The target is a YdhG-like domain-containing protein from Bacillales.

Target sequence: MTKQKPQNIDEYVSQFPLETQRTLNALLTCLSEVVPEAEKGLKWGVPAFTYRRVLFTVGAFKNHINFYPTPATINTFNKELKPFSTTKSAIQLQLNQPLPFKLIREIARHRFKDVVENDAKWM

Starting nanobody (VHH): QWQLVESGGGLVQAGGSLRLSCTASGFTVDDAYIGWYRQTAGNEREWVAFIFPGGDTNYADSVKGRFTISRDNAKNTVYLQMNSLKPEDTAVYYCAAGNFDLIEPSWGQGTPVTVSS

In silico complex, binder last:
């Protein structure tokens, strides 16, 4: 499938099966709507949204998609995230289930506000 | 300061294996985006593998199924296990680490790997 490193978000998305592409595009669209001011590109090989600092990134893997909104932001939403698989840094989203768009928007807004108001670093 | 020291390179016959190590100081490897790159003379460094915070990994197509990146948090070390080596894997291998608070990645000094036929 992939013969070379993708150069932009569209190329990144195109390397995955169609089911993954649909979910990934839905997530990316959701995040773009929350922070239309953010610049979008690839960082460390994955889609990244930037406004002053990197706000969050998204990575697709064999069986899931990860949303990386920072460890601090995950900690803030620990209660709401209990039904989901998480690591310190990632919210793991299953390809065969509807995305929790309301929660994703709340998390993205929180990270954005934290950057704008508190100059919050990634770590 | 972030520092990275690679080790484990050397000469190996085609079909053989090597394990490269990248030991970090100044940061915790679990908190960073870490990758292996390789470079042949006269060429740009090419990406080989990434390990993300949380442990997910990505590989270049040329090494998929042969190379495995992994992390040992207790030793603050990232590994590249290279199996079924081919002469075209001959290069200087570099590890690089960053997070999004750094403007540029930190790079190690490189460890040369030579795969003989």
């Amino acid at each position: 499938m992939t013969k070379q490193k993708p150069q932009n978000i569209d190329e990144y998305v195109s390397q995955f099966p169609l089911e993954t592409q649909r979910t990934l595009n839905a997530l990316l669209t959701c995040l773009s709507e929350v922070v239309p001011e953010a610049e979008k590109g690839l960082k460390w090989g994955v889609p990244a949204f930037t406004y002053r600092r990197v706000l969050f990134t998204v990575g697709a893997f064999k069986n899931h998609i990860n949303f990386y909104p920072t460890p601090a932001t995950i900690n803030t939403f620990n209660k709401e995230l209990k039904p989901f698989s998480t690591t310190k840094s990632a919210i793991q989203l299953q390809l065969n289930q509807p995305l929790p768009f309301k929660l994703i928007r709340e998390i993205a807004r929180h990270r954005f506000k934290d950057v704008v108001e508190n100059d919050a670093k990634w770590m | 300061q972030w520092q990275l020291v690679e080790s484990g390179g050397g000469l190996v016959q085609a079909g053989g294996s090597l394990r490269l190590s990248c030991t970090a100081s100044g940061f915790t490897v679990d908190d960073a985006y870490i990758g292996w790159y390789r470079q042949t003379a006269g060429n740009e460094r090419e990406w080989v593998a990434f390990i993300f915070p949380g442990g997910d990994t990505n590989y270049a197509d040329s090494v998929k199924g042969r190379f495995t990146i992994s992390r040992d948090n207790a030793k603050n070390t990232v590994y590249l296990q290279m199996n079924s080596l081919k002469p075209e894997d001959t290069a200087v291998y570099y590890c690089a680490a960053g997070n999004f608070d750094l403007i540029e990645p930190s790079w190690g000094q490189g460890t040369p790997v030579t795969v003989s036929s």

Nothing here is measured in a lab: every structure and every effect comes from a model's prediction of the interface.

## Step 1: Two aromatic positions

The binder receives Y33→L/F52→I, and predicted affinity falls sharply. In the starting design, Y33 in CDR1 lies against target W44 and hydrogen-bonds to target T57, while F52 in CDR2 rests on target V46 and F61. With both rings replaced by branched aliphatic side chains, the binder cannot be placed reliably, so there are no new contacts to inspect. The starting design remains the incumbent, the best design so far, on which each next step builds.

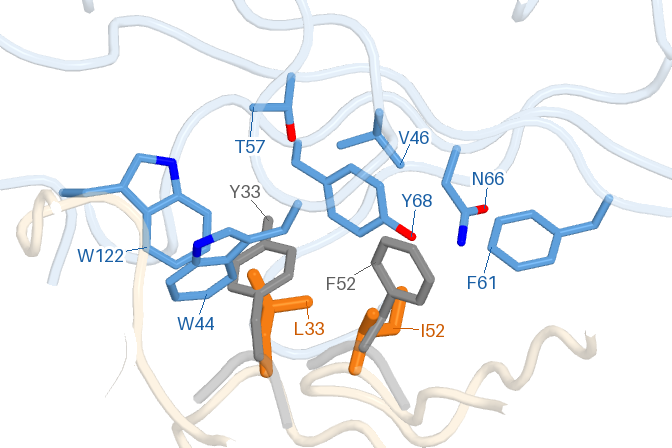
Y33→L/F52→I near target W44, V46, T57 and F61, with old side chains in gray, new ones in orange and target residues in blue. The close-ups each come from a single predicted structure, whose polar contacts are dashed; only those that persist from model to model count as bonds in the text.

## Step 2: Isoleucine at 52

With F52→I alone, computed binding goes down. Isoleucine still reaches target F61 but loses target V46. Binder D56 also loses its hydrogen bond to target N66, and binder N58 leaves target F61, although the backbone of binder P53 gains a bond to target Y68. A broad ring probably spans this hydrophobic patch better than a short branched chain.

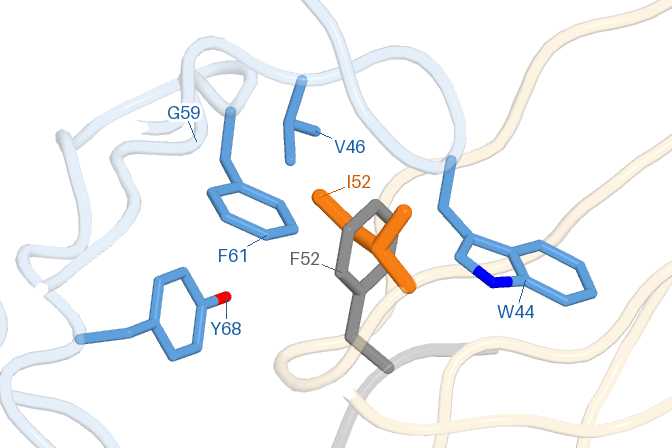
F52→I beside target V46, F61 and Y68.

## Step 3: Tyrosine at 101

D101→Y in CDR3 makes predicted affinity decrease greatly. The aspartate sits against target K121 and W122 and hydrogen-bonds to the backbone of target W122 and M123. The tyrosine variant yields no trustworthy arrangement of the complex, which suggests that a bulky ring cannot replace this compact hydrogen-bond acceptor.

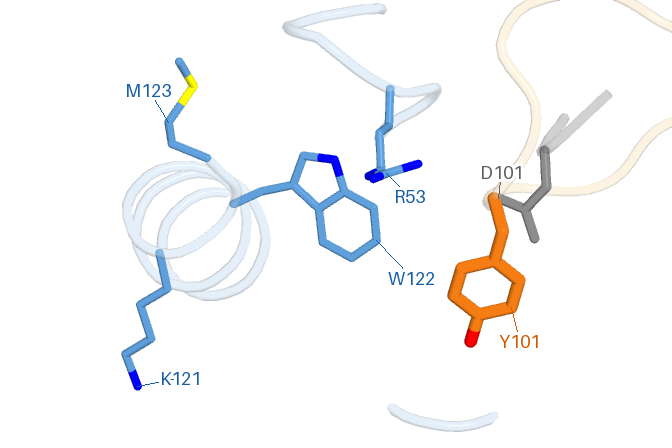
D101→Y with target R53, K121, W122 and M123.

## Step 4: Glutamate at 101

Predicted affinity falls with D101→E. Glutamate keeps the charge and the contacts with target K121 and W122, and adds a salt bridge to target R53, but the bond to the backbone of target M123 disappears. Charge alone is apparently not enough: the extra methylene may put the carboxylate in a less favorable place.

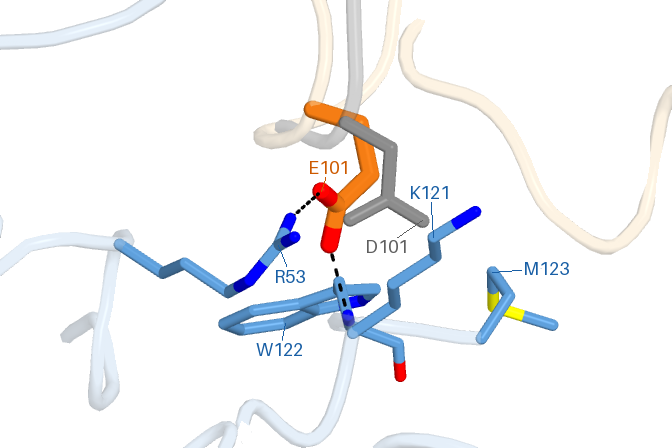
D101→E among target R53, K121, W122 and M123.

## Step 5: Leucine at 34

After I34→L in CDR1, predicted affinity rises, and this design becomes the incumbent. Both side chains only graze target W44, so the contacts do not explain the gain. An indirect effect on how the loop sits is possible.

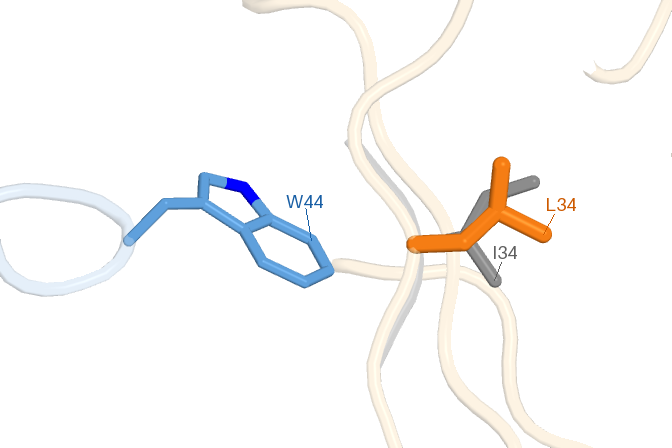
I34→L near target W44.

## Step 6: Leucine at 100

Computed binding goes down when CDR3 takes F100→L. Phenylalanine touches target K43, W44, V54, T57 and W122. Leucine stays in the same site but no longer reaches target K43 or W44. It seems to supply the hydrophobicity without the reach or flat shape of a ring.

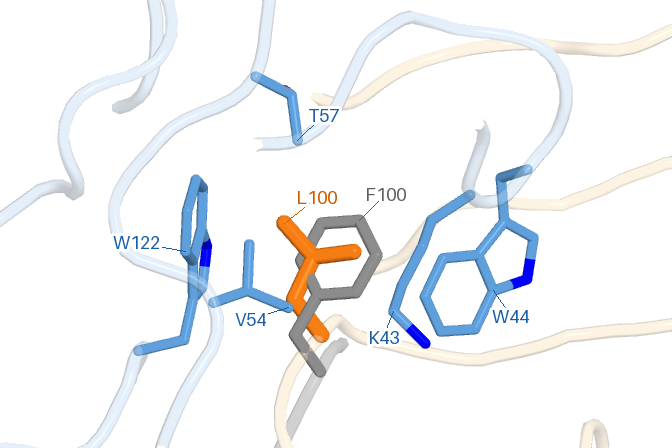
F100→L with target K43, W44, V54, T57 and W122.

## Step 7: Lysine at 33

The edit is Y33→K, and predicted affinity falls steeply. Like tyrosine, lysine lies along target W44, and it even adds a hydrogen bond to that residue's backbone. A flexible, charged chain is probably a poor substitute for a ring beside tryptophan, especially if its charge is partly shielded from water.

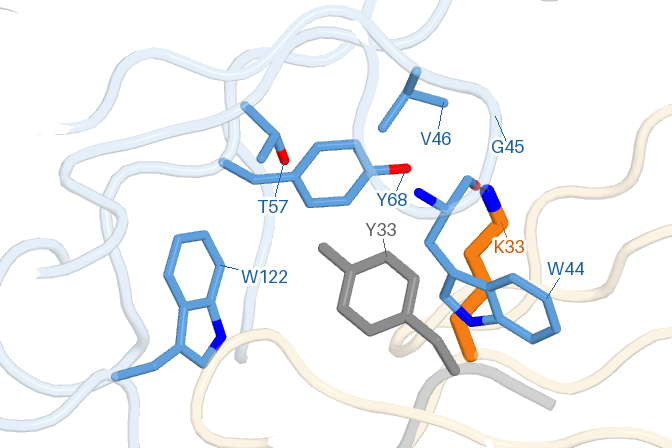
Y33→K beside target W44, T57 and W122.

## Step 8: Positions 50 and 58

With F50→Y/N58→D in CDR2, predicted affinity increases, and both edits pass into the incumbent. Binder Y50 keeps the ring contact with target W44 and adds a hydrogen bond to target K5, which also gains one from binder Y37. Binder N58 had leaned on target F61, whereas D58 has no stable partner at this stage. The new polar contacts are a plausible cause, but the effects of the two edits cannot be separated.

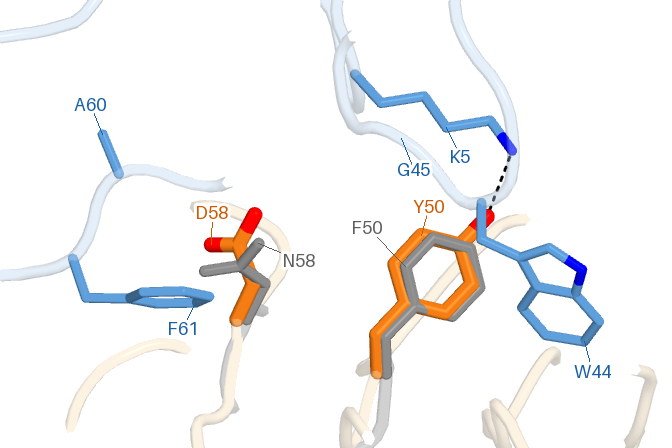
F50→Y/N58→D with target K5, W44 and F61.

## Step 9: Aspartate at 100

On F100→D, computed binding goes down by a large margin. The ring's broad contact surface gives way to glancing contacts with target K121, W122 and M123. Next door, binder D101 loses its hold on target K121 and W122, and new contacts from binder L102 to target V54 and W122 do not compensate. A small charged group seems unsuited to this largely nonpolar site.

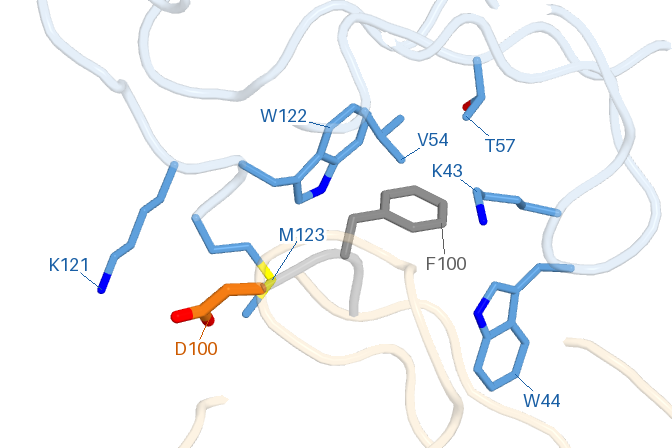
F100→D near target V54, K121, W122 and M123.

## Step 10: Two glycines

Predicted affinity decreases sharply with G35→D/G54→A. Binder G35 in CDR1 only brushes target W44, and binder G54 in CDR2 only brushes target T87. Afterwards, D35 forms a salt bridge with target K5, A54 rests on target T87, and binder D30 pairs with target K88. These added contacts do not account for the loss. Either glycine may provide room or a backbone shape that the binder needs.

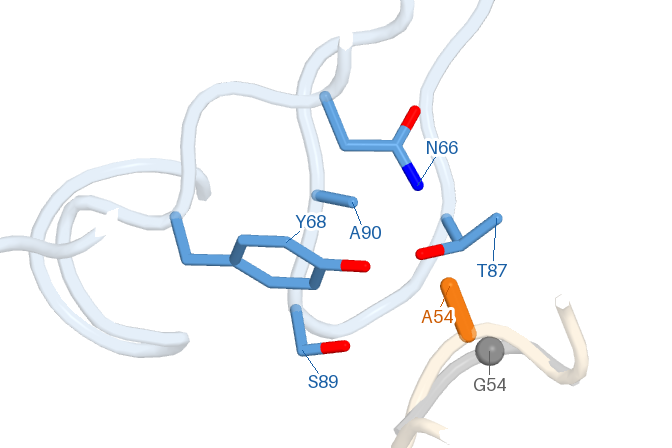
G54→A near target Y68, T87 and S89.

## Step 11: Arginine at 52

F52→R brings a large fall in predicted affinity. Arginine keeps contact with target V46 and bonds to the backbone of target W44, but abandons target F61. Hydrogen bonds from binder Y33, Y37 and D56 to target T57, K5 and H64, respectively, also vanish. Together with step 2, this suggests that the patch prefers an aromatic ring to either an aliphatic or a charged chain.

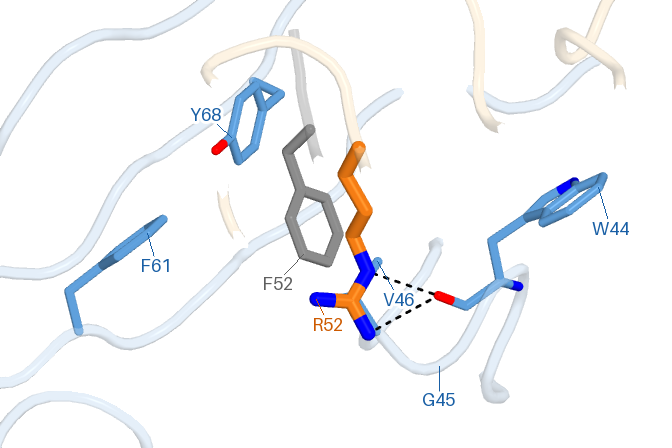
F52→R beside target W44, V46 and F61.

## Step 12: Positions 56 and 96

The binder takes D56→A/A96→L, and computed binding goes down heavily. In CDR2, alanine preserves the contact with target F61 but cannot make the aspartate's hydrogen bonds to target H64 and N66. In CDR3, leucine presses on target W44, which A96 had scarcely reached. Lost polar bonds, crowding at the tryptophan, or both could be responsible.

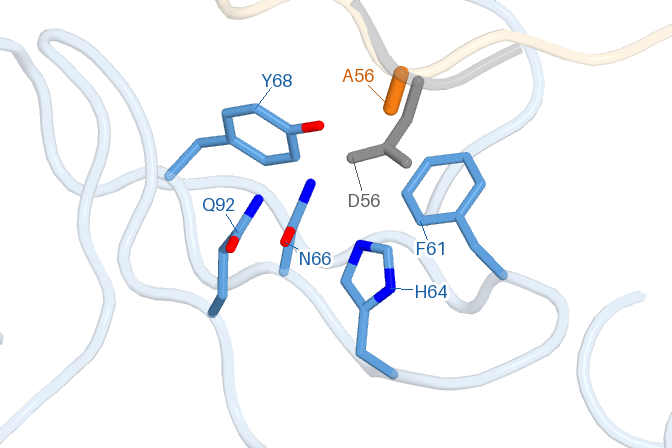
D56→A with target F61, H64 and N66.

## Step 13: Histidine at 100

Predicted affinity rises with F100→H, which joins the incumbent. Histidine gives up target K43 and W44, keeps target V54, T57 and W122, and adds target F56, Y68 and T70. Its backbone also hydrogen-bonds to that of target V54. Elsewhere, binder D31 engages target W122 and binder F52 reaches target Y68, while binder Y37 and D101 lose their bonds to target K5 and M123, respectively.

A smaller, more polar ring may let the loop settle differently while retaining the flat shape that leucine and aspartate lack.

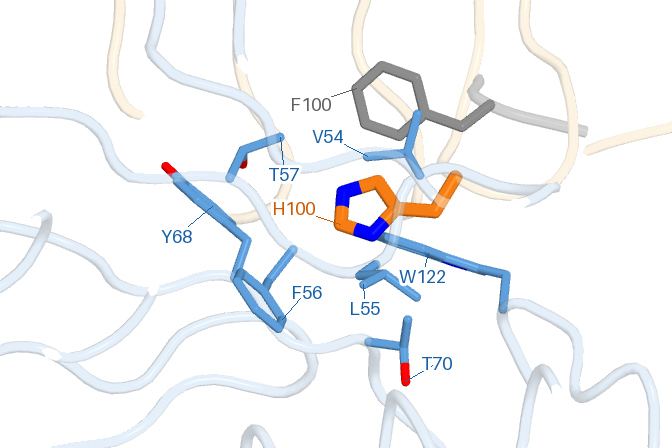
F100→H among target V54, F56, T57, Y68, T70 and W122.

## Step 14: Glutamate at 58

D58→E leaves predicted affinity essentially unchanged, so the incumbent keeps aspartate. By now, binder D58 forms a salt bridge with target K3. Glutamate trades this for contact with target F61, and the two interactions appear to be worth about the same.

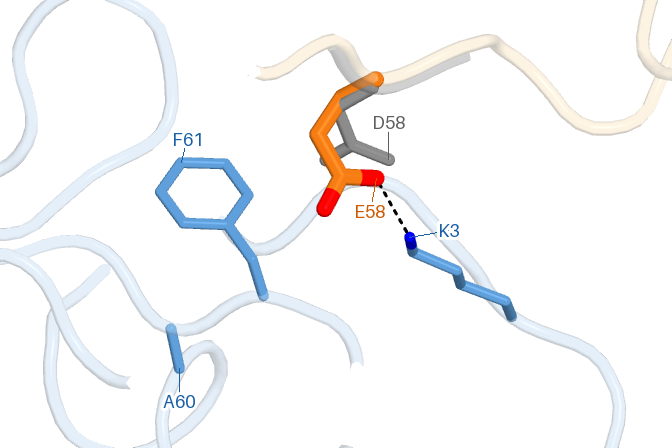
D58→E with target K3, A60 and F61.

## Step 15: Positions 57 and 99

Computed binding goes down steeply after T57→L/N99→V. Binder position 57 in CDR2 hardly meets target F61 either way. In CDR3, N99 rests on target W122, while valine finds no lasting contact. Binder D31 also lets go of target W122, and binder F52 of target Y68. New salt bridges to target K88 and R53 do not make up the difference. Looser packing around target W122 is a likely cause, though neither edit is tested alone.

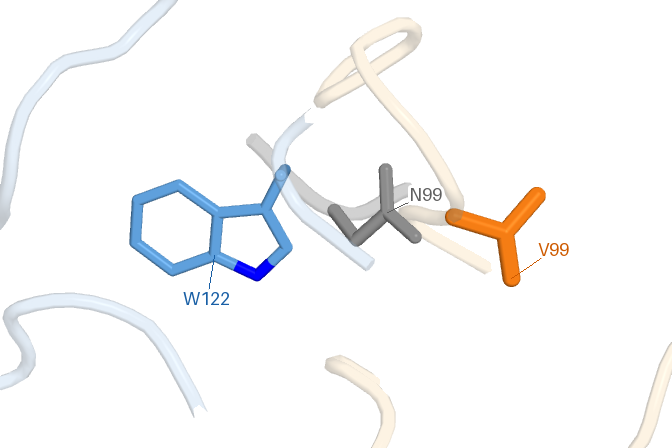
N99→V beside target W122.

## Step 16: Positions 53 and 98

With P53→F/G98→A, predicted affinity decreases greatly. In CDR2, phenylalanine keeps the proline's contacts with target Y68 and W122 and adds target S89. In CDR3, alanine loses the glycine's faint contact with target W44. Nearby, binder Y33 swaps packing on target W122 for target T57, binder H100 swaps target F56 for a bond to the backbone of target Y68, and binder F52 loses target Y68. Proline and glycine both shape backbones, so either edit may distort a loop.

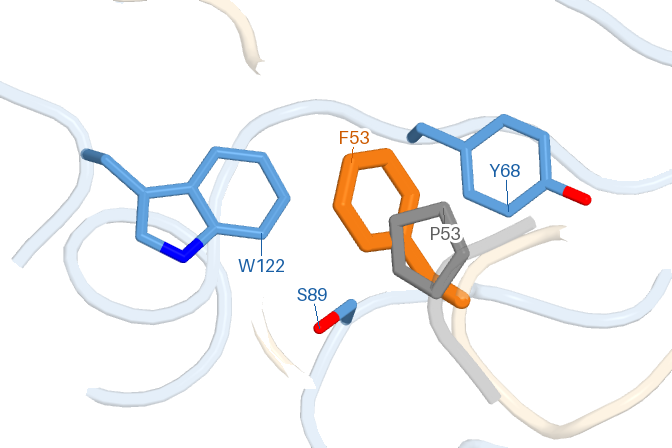
P53→F with target Y68, S89 and W122.

## Step 17: Valine at 101

Predicted affinity falls far below the incumbent's with D101→V. Valine still touches target W122, but the contact with target K121 and the hydrogen bonds to target R53 and W122 are gone. Binder D31 also loses target K88 and W122, with binder D30 taking over the salt bridge. Removing the carboxylate seems to disturb CDR1 as well as CDR3.

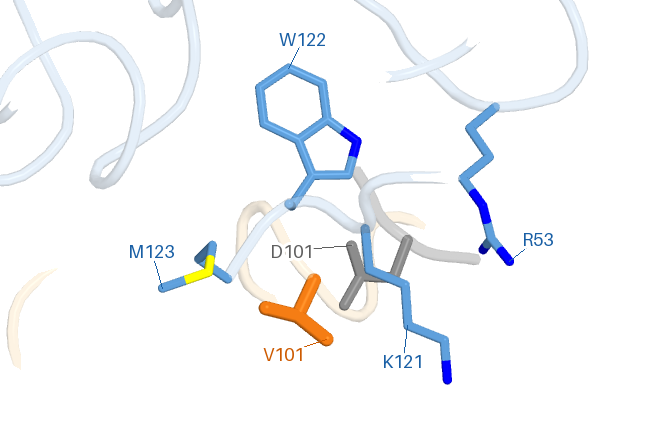
D101→V near target R53, K121 and W122.

## Step 18: Leucine at 35

G35→L causes a large decrease in predicted affinity. Leucine lies against target W44, which glycine only skirted, and binder H100 now touches it too. However, binder Y33 loses target W122, and D61 in the binder framework releases target K3. The added bulk probably shifts the binder, a reading that also fits the loss in step 10, where aspartate occupies this position.

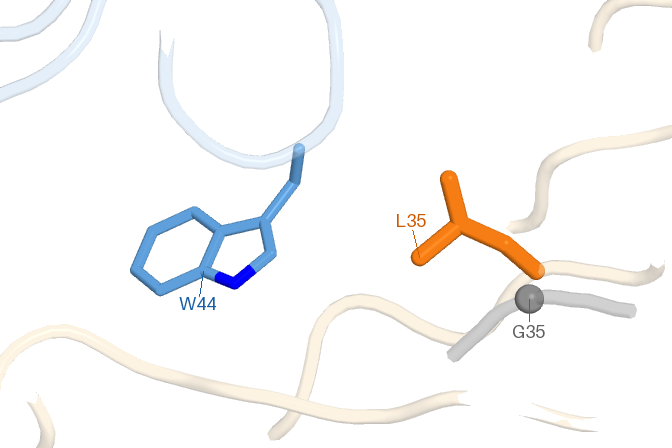
G35→L beside target W44.

## Step 19: Positions 101 and 102

After D101→R/L102→S in CDR3, computed binding goes down sharply. Arginine keeps contact with target K121, but loses target W122 and brings a positive charge close to target R53. Serine gives up the leucine's marginal contact with target V54. Binder D31 and F52 also part from target W122 and Y68, respectively. Charge repulsion and the aspartate's missing hydrogen bonds are plausible causes, though the serine may contribute.

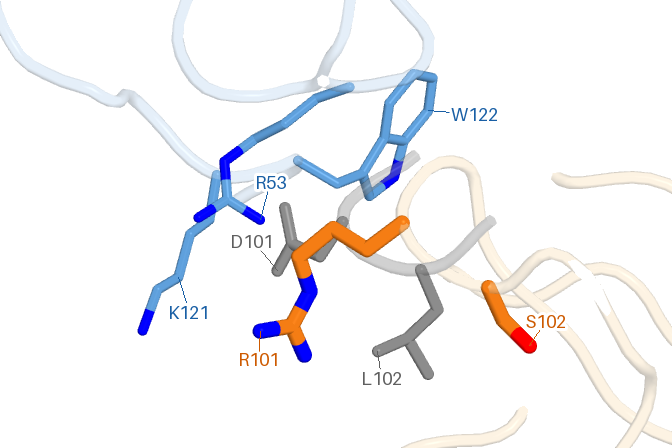
D101→R/L102→S with target R53, K121 and W122.

## What this target wants

The best design is the incumbent from step 13. It carries I34→L/F50→Y/N58→D/F100→H, and its predicted affinity is far above that of the starting design.

Final sequence: QWQLVESGGGLVQAGGSLRLSCTASGFTVDDAYLGWYRQTAGNEREWVAYIFPGGDTDYADSVKGRFTISRDNAKNTVYLQMNSLKPEDTAVYYCAAGNHDLIEPSWGQGTPVTVSS

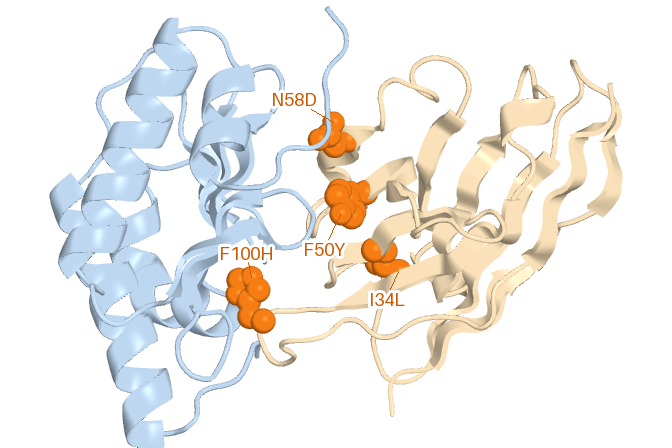
The whole final complex, with the target in pale blue, the binder in pale orange and the side chains that differ from the start as orange spheres.

The final interface is modelled with confidence, and the predictions favor rings against the target's aromatic residues. Binder Y33 meets target W44 and W122, binder Y50 meets target W44, and binder F52 spans target V46, F61 and Y68. At binder position 100, beside target V54, Y68 and W122, histidine is preferred to phenylalanine, and phenylalanine to leucine or aspartate.

Around these rings, the predictions favor well-placed acids. Binder D101, bonded to the backbone of target W122, outperforms every replacement tried, even glutamate. Binder D31 pairs with target K88, and binder D56 bonds to target H64 and N66, although neither is tested alone. Binder position 58 accepts either acid. Leucine is favored over isoleucine at binder position 34, for reasons the contacts do not show.

The predictions argue against lysine at binder position 33, arginine at 52, aspartate at 100 and bulk at 35. Paired edits also suggest caution in replacing binder P53, G54, A96, G98 and N99. Extra contacts and salt bridges often accompany lower predicted affinity here, so the favored binder is one whose side chains fit without displacing their neighbors from the target.